A tyrosine near the N terminus of the target, a DUF6455 domain-containing protein from Tranquillimonas alkanivorans, lay at the centre of the site, ringed by side chains of a 93-residue helical minibinder. None of these binders was made or assayed, so all structures and effects on binding are predictions.

Target sequence: MLGMSRYDRHAMLVNRMADTAGVDLGEALQRGRITPDDLSDLVFSCVACRDADACPKWLDDHAGRTVPAPGFCRNKPWFEARRAEVVADAPRDHGEER

Starting binder: SKVAKLLFQATLNEAILKVMEKREDKEDPDEMLKELEIIKKKLKKQFKEFKKELKKDKDINDEKTKRKILISVKKFFDSMNEKIELMIEEIKK

In silico complex, binder last:
């Protein structure tokens, strides 16, 4: 183990899990929909997770897809709440109103 | 953009530091020192890359705006580095 951060590994898992659950954390943060404290809470819960081996395998199996976060994920309720907000959020301006 | 991704990564590192601070009393001090050194090196690399990518960014064409962003982001990285040093000092006392 070449000095890889345990916390860094879990933060990456949080970000990957959010993407798979349909929540772009970077975009949400940039738009002010979430705060840095929300990110800290997600990472805190993930570091306490005991399924750290199952999570990367699940993410690999679902890479490139958008599906609900799995039942073993402690952050599932948070992702599902934010997924609903993302769906309801940004109207696109592409001239659909004529 | 690459600049926006670098800023997200830096904010994620800030979140990591907050988690490490909350768990400090529950973690092995030697392991925590190793983790703090890793994130310290990562922040140094990220700020260097941020400066490079900001210079090349096409969405921000105004040099005055780029300079204001650089100053703000430098303060952000400096704040995180200061927090890291304080945490290291606390563990070693």
């Amino acid at each position: 183990m070449l000095g890889m951060s345990r916390y860094d590994r879990h933060a990456m898992l949080v970000n990957r899990m959010a993407d798979t659950a349909g929540v772009d954390l970077g975009e949400a943060l940039q738009r002010g929909r979430i705060t840095p404290d929300d990110l800290s809470d997600l990472v805190f819960s993930c570091v306490a997770c005991r399924d750290a081996d199952a999570c990367p395998k699940w993410l690999d199996d679902h890479a490139g897809r958008t599906v609900p976060a799995p039942g073993f994920c402690r952050n599932k309720p948070w992702f599902e709440a934010r997924r609903a907000e993302v769906v309801a959020d940004a109207p696109r301006d592409h001239g659909e109103e004529r | 953009s690459k600049v926006a991704k670098l800023l997200f990564q830096a904010t994620l590192n800030e979140a990591i530091l907050k988690v490490m601070e909350k768990r400090e009393d529950k973690e092995d001090p030697d392991e925590m020192l190793k983790e703090l050194e890793i994130i310290k090196k990562k922040l140094k690399k990220q700020f260097k890359e941020f400066k490079k990518e900001l210079k090349k960014d096409k969405d921000i064409n105004d040099e005055k705006t780029k300079r204001k962003i650089l100053i703000s982001v430098k303060k952000f990285f400096d704040s995180m580095n200061e927090k890291i040093e304080l945490m290291i000092e606390e563990i070693k006392k």

Binder helix 1 ran from target L25 and L29 to that tyrosine, Y7, and the nearby F44. The following loop and helix 2 met target S5 through D8.

## Mutant 1: positions 16 and 22

The edits were I to K at position 16, which rested against target Y7 and A11, and K to R at position 22, which touched target F44 and paired with D41. Relative to the start, the modelled interface deteriorated sharply. No reliable binding arrangement emerged, perhaps because lysine brought charge into a nonpolar contact.

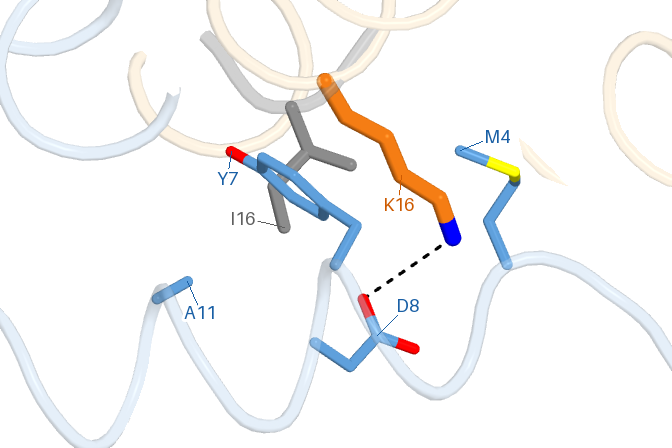
I to K at position 16 near target M4, Y7, D8 and A11, with the old side chain gray, the new one orange and target residues blue. Throughout, dashed lines are the polar contacts of just the one model drawn; the text follows the consensus of the predictions, so the two can differ.

## Mutant 2: positions 22 and 23

K to Y at position 22 came with R to H at position 23. The lysine had contacted target D41 and F44, and the arginine target F44 and V47, close to the like-charged R6. The pair was predicted to be neutral and was dropped. Both rings met target F44; relief of repulsion may have offset the lost salt bridge.

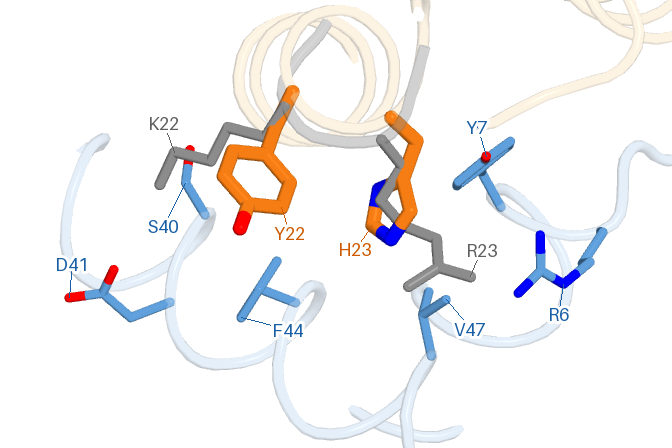
K to Y at position 22 and R to H at position 23, with target R6, D41, F44 and V47.

## Mutant 3: positions 35 and 39

E to D at position 35 shortened a residue that touched target Y7 and hydrogen-bonded to S5 and the R6 backbone. I to K at position 39 replaced one without lasting target contact. The modelled interface improved, making this the running best. Binder D35 lost the hydrogen bonds but still touched target S5 and Y7, while binder K39 formed a salt bridge with target D8, plausibly outweighing that loss.

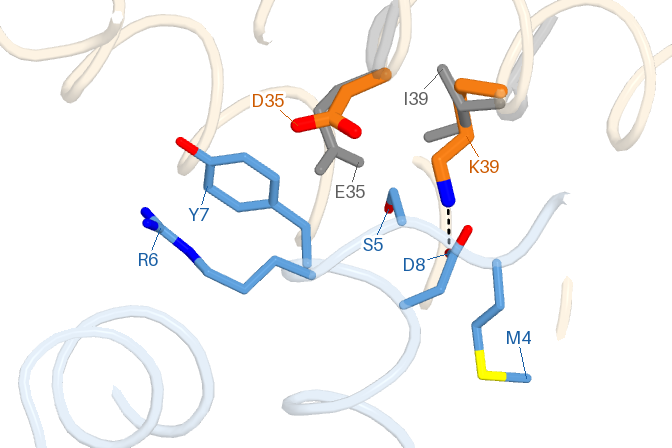
E to D at position 35 and I to K at position 39, with target S5, R6, Y7 and D8.

## Mutant 4: positions 19 and 23

V to L at position 19, nestled among target Y7, S40, V43 and F44, accompanied R to I at position 23, beside target F44 and V47. Together they were predicted to be strongly deleterious. Binder I23 met target Y7 and F44, but binder L19, E27 and M32 all lost interactions with Y7. Leucine may have been too bulky to seat the helix.

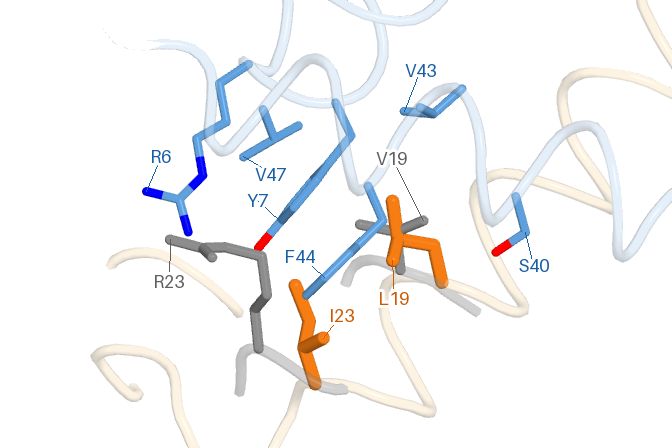
V to L at position 19 and R to I at position 23, with target Y7, S40, V43 and F44.

## Mutant 5: positions 16 and 22

I to K at position 16, against target Y7 and A11, was combined with K to S at position 22, then touching only target F44. The modelled interface deteriorated severely, and the binder could not be placed with confidence. The lysine shared with mutant 1 was the likelier cause, since burying a charge is costly.

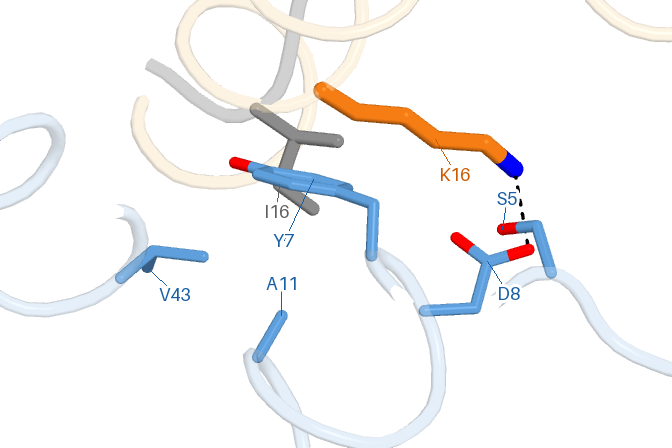
I to K at position 16, with target Y7, D8, A11 and V43.

## Mutant 6: positions 19 and 32

This mutant carried V to M at position 19 and M to R at position 32. Both old residues touched target Y7, the valine also reaching S40, V43 and F44. The predicted effect was highly deleterious, leaving no dependable complex. Crowding by methionine or a new charge near the ring could have been responsible.

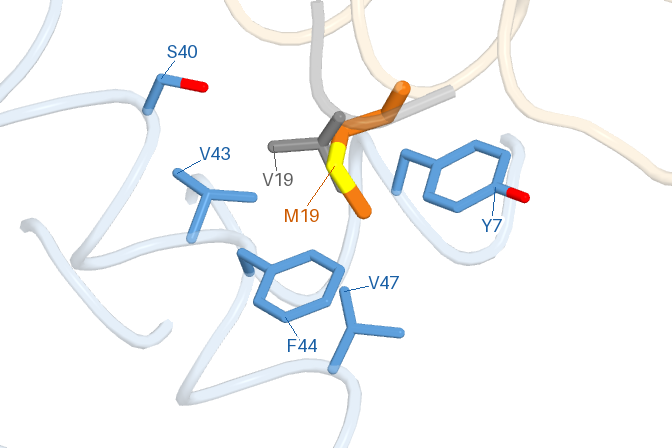
V to M at position 19, with target Y7, S40, V43 and F44.

## Mutant 7: positions 19 and 27

V to I at position 19, between target Y7 and F44, was paired with E to G at position 27, which had a salt bridge to target R6 and a hydrogen bond to Y7. A large deterioration of the modelled interface followed, with the binder's placement uncertain. Glycine could supply neither polar interaction, and isoleucine may have lacked room.

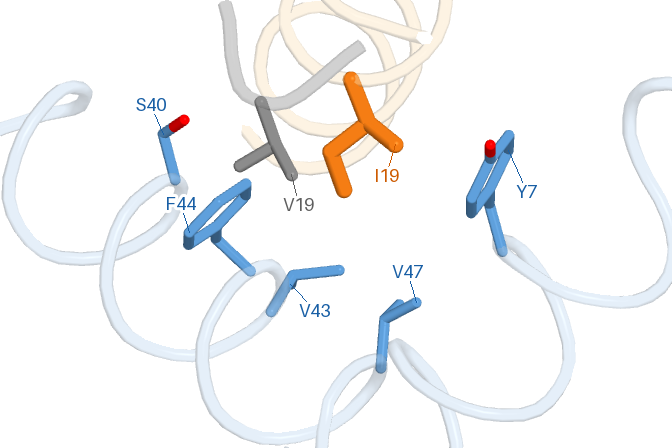
V to I at position 19, with target Y7, S40, V43 and F44.

## Mutant 8: positions 20 and 23

The edits were M to I at position 20, on target Y7, and R to A at position 23, on target F44 and V47. They were predicted to be strongly deleterious. Binder I20 stayed on target Y7, but binder A23 only grazed it and M32 left it. Alanine was probably too short to cover target F44.

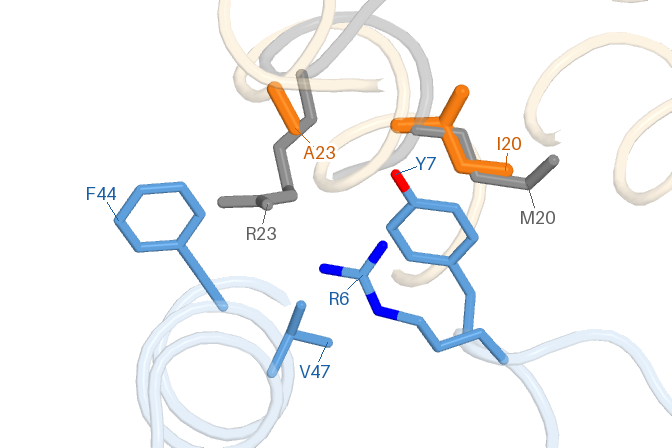
M to I at position 20 and R to A at position 23, with target R6, Y7, F44 and V47.

## Mutant 9: positions 20 and 42

M to Y at position 20 altered a contact with target Y7, and K to R at position 42 a salt bridge with target D8. The modelled interface deteriorated greatly, yielding no trustworthy structure. Since arginine preserved the charge, the bulky new ring seemed the likelier problem.

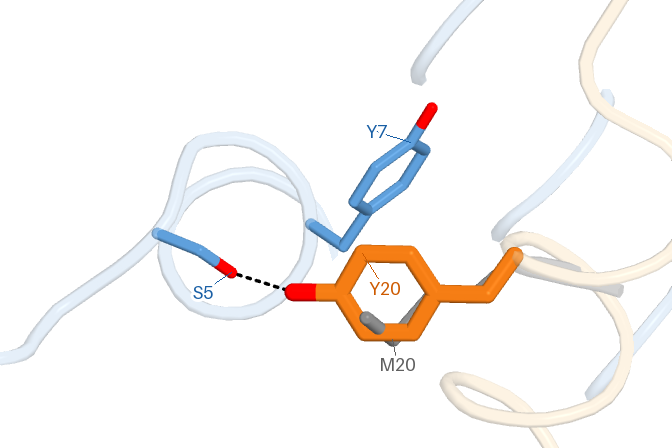
M to Y at position 20, with target S5 and Y7.

## Mutant 10: positions 11 and 27

T to F at position 11, against target L29 and P36, came with E to W at position 27, the polar partner of target R6 and Y7. This combination was predicted to be deleterious. Phenylalanine kept the same neighbours, whereas tryptophan found no stable hold, suggesting that the missing glutamate interactions mattered.

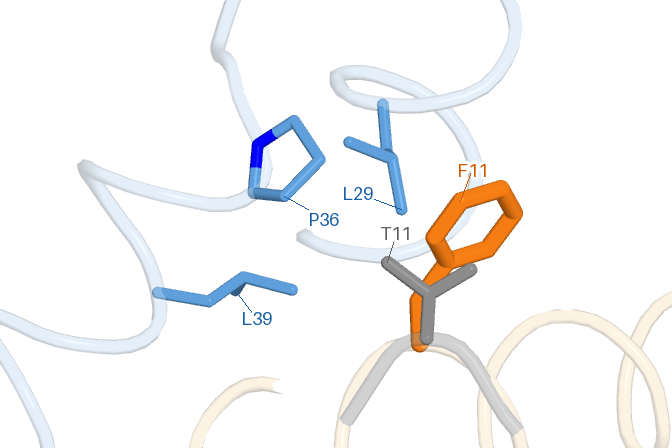
T to F at position 11, with target L29, P36 and L39.

## Mutant 11: positions 16 and 23

I to V at position 16 trimmed the residue on target Y7 and A11, while R to M at position 23 replaced the one on target F44 and V47, near R6. The pair was predicted to be beneficial and became the running best. Binder V16 retained target Y7, and binder M23 spanned target Y7 and F44. Methionine plausibly removed repulsion while keeping a long, flexible chain against both rings, though its contribution was not isolated.

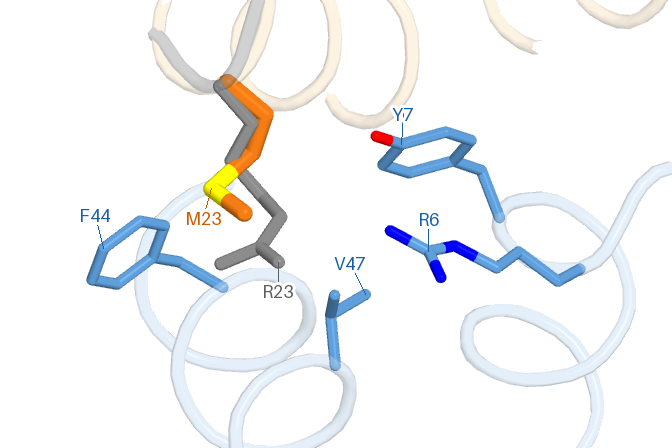
R to M at position 23, with target R6, Y7, F44 and V47.

## Mutant 12: positions 8 and 18

F to I at position 8 changed a ring lying across target N15, L25, G26, L29 and L39. K to Y at position 18 changed the salt-bridge partner of target D37. The modelled interface deteriorated sharply. Isoleucine reached only target G26, and tyrosine leaned on target S40, so lost packing and lost charge pairing probably both contributed.

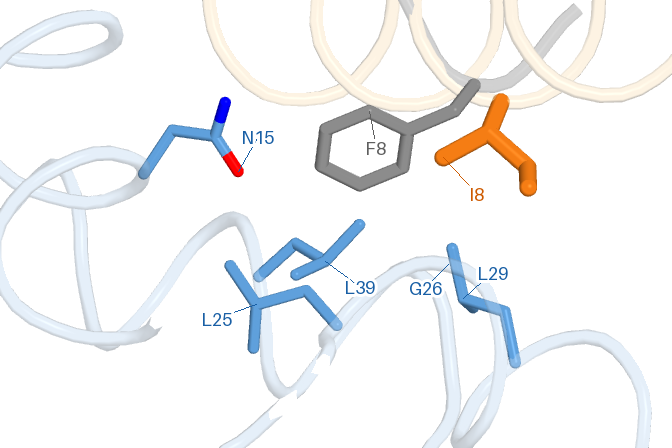
F to I at position 8, with target N15, L25, G26, L29 and L39.

## Mutant 13: positions 76 and 85

F to L at position 76 and E to D at position 85 lay in helix 3, where neither residue had persistent target contact. The predicted effect was neutral, and the running best stood. The replacements also stayed off the target, which likely explained the indifference.

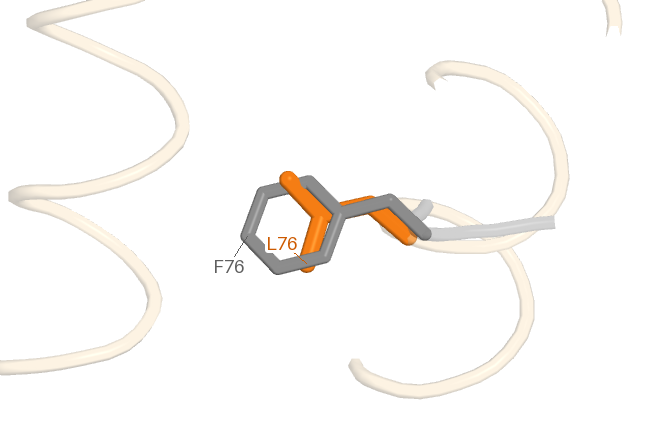
F to L at position 76, with no target residue near enough to draw.

## Mutant 14: positions 18 and 27

K to Y at position 18, paired with target D37, accompanied E to I at position 27, bonded to target R6 and Y7. Here the modelled interface deteriorated. Tyrosine rested on target S40 and isoleucine merely brushed target Y7, apparently poor compensation for the salt bridges.

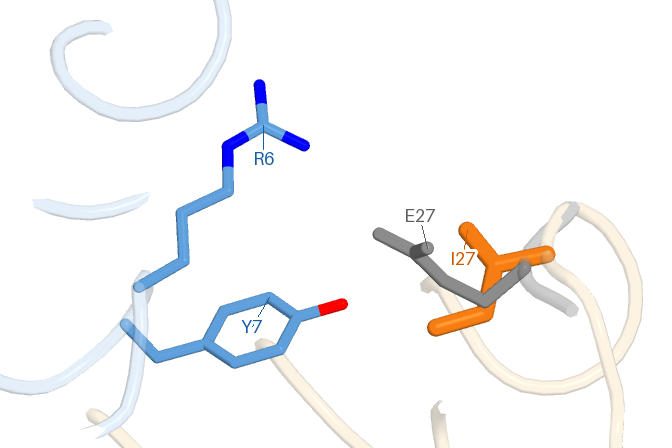
E to I at position 27, with target R6 and Y7.

## Mutant 15: positions 13 and 32

The edits were N to D at position 13, which skimmed target D8, and M to L at position 32, which lay on target Y7. They were predicted to be neutral and were not kept. Binder D13 sat near the like-charged target D8, and binder L32 hardly reached Y7. Gains elsewhere, including a salt bridge from binder D35 to target R6, may have compensated.

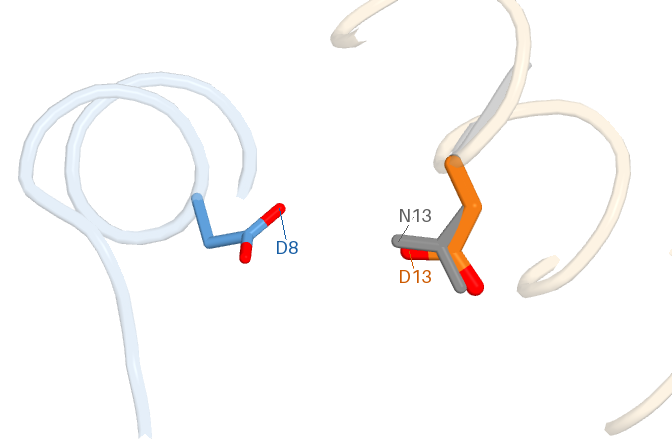
N to D at position 13, with target D8.

## Mutant 16: positions 4 and 19

A to L at position 4, lightly touching target Q30, joined V to A at position 19, amid target Y7, S40, V43 and F44. The result was predicted to be strongly deleterious. Leucine made no lasting contact. Binder A19 gained a backbone hydrogen bond to target S40 but lost Y7, suggesting that alanine underfilled the space.

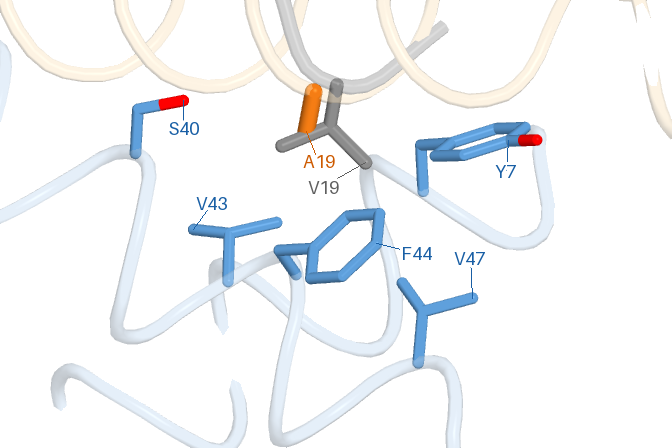
V to A at position 19, with target Y7, S40, V43 and F44.

## Mutant 17: positions 22 and 46

K to W at position 22, on target F44, came with Q to L at position 46, which lacked regular target contact. The modelled interface improved, and both edits entered the running best. Binder W22 covered target S40 and F44, and the binder A15 backbone gained a hydrogen bond to S40. With leucine still off the target, the broad indole ring was the likelier contributor.

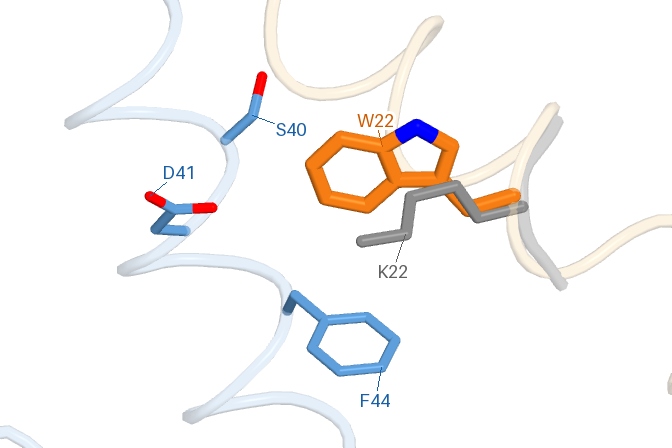
K to W at position 22, with target S40, D41 and F44.

## Mutant 18: positions 15 and 19

A to P at position 15, which touched target L39 and hydrogen-bonded to S40, was combined with V to I at position 19, among target Y7, S40, V43 and F44. The modelled interface deteriorated severely, and no convincing complex remained. Proline may have distorted helix 1, adding to any crowding from isoleucine.

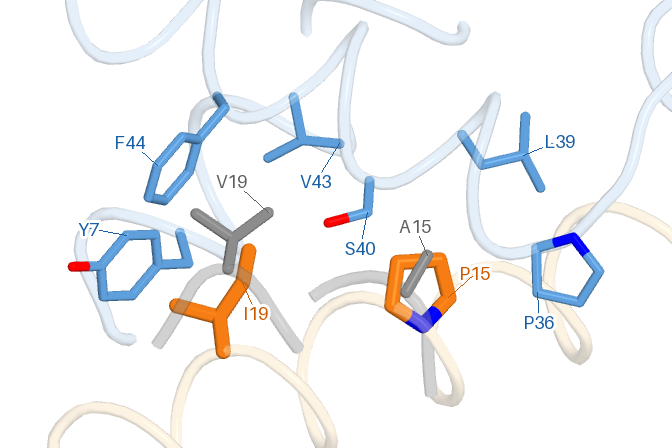
A to P at position 15 and V to I at position 19, with target Y7, L39, S40, V43 and F44.

## The resulting design

Mutant 17 was the best overall, with a modelled interface far better than the start. It carried V16, W22, M23, D35, K39 and L46, accumulated from mutants 3, 11 and 17.

Final binder: SKVAKLLFQATLNEAVLKVMEWMEDKEDPDEMLKDLEIKKKKLKKLFKEFKKELKKDKDINDEKTKRKILISVKKFFDSMNEKIELMIEEIKK

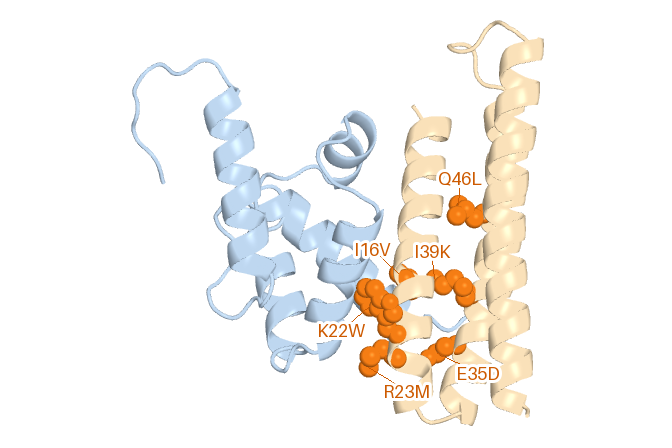
The final complex, with the target pale blue, the binder pale orange and side chains that differ from the start as orange spheres.

## What the predictions favored

Because edits came in pairs, preferences at single positions remained inferences. The predictions favored closely fitted nonpolar side chains around target Y7 and F44: valine at binder positions 16 and 19, methionine at 20 and 23, and tryptophan at 22. Farther along the helix, they favored keeping the binder's F8 ring against target L25 and G26, and its small A15 beside target S40.

Around this core they favored complementary charges, with binder K18 facing target D37, binder E27 facing target R6, and binder K39 and K42 facing target D8. Binder changes to avoid included lysine at 16, proline at 15, tyrosine at 20, alanine at 23, and loss of the ring at 8 or the carboxylate at 27. Position 19 looked especially strict, as every mutant with a larger or smaller residue there was predicted to be strongly deleterious.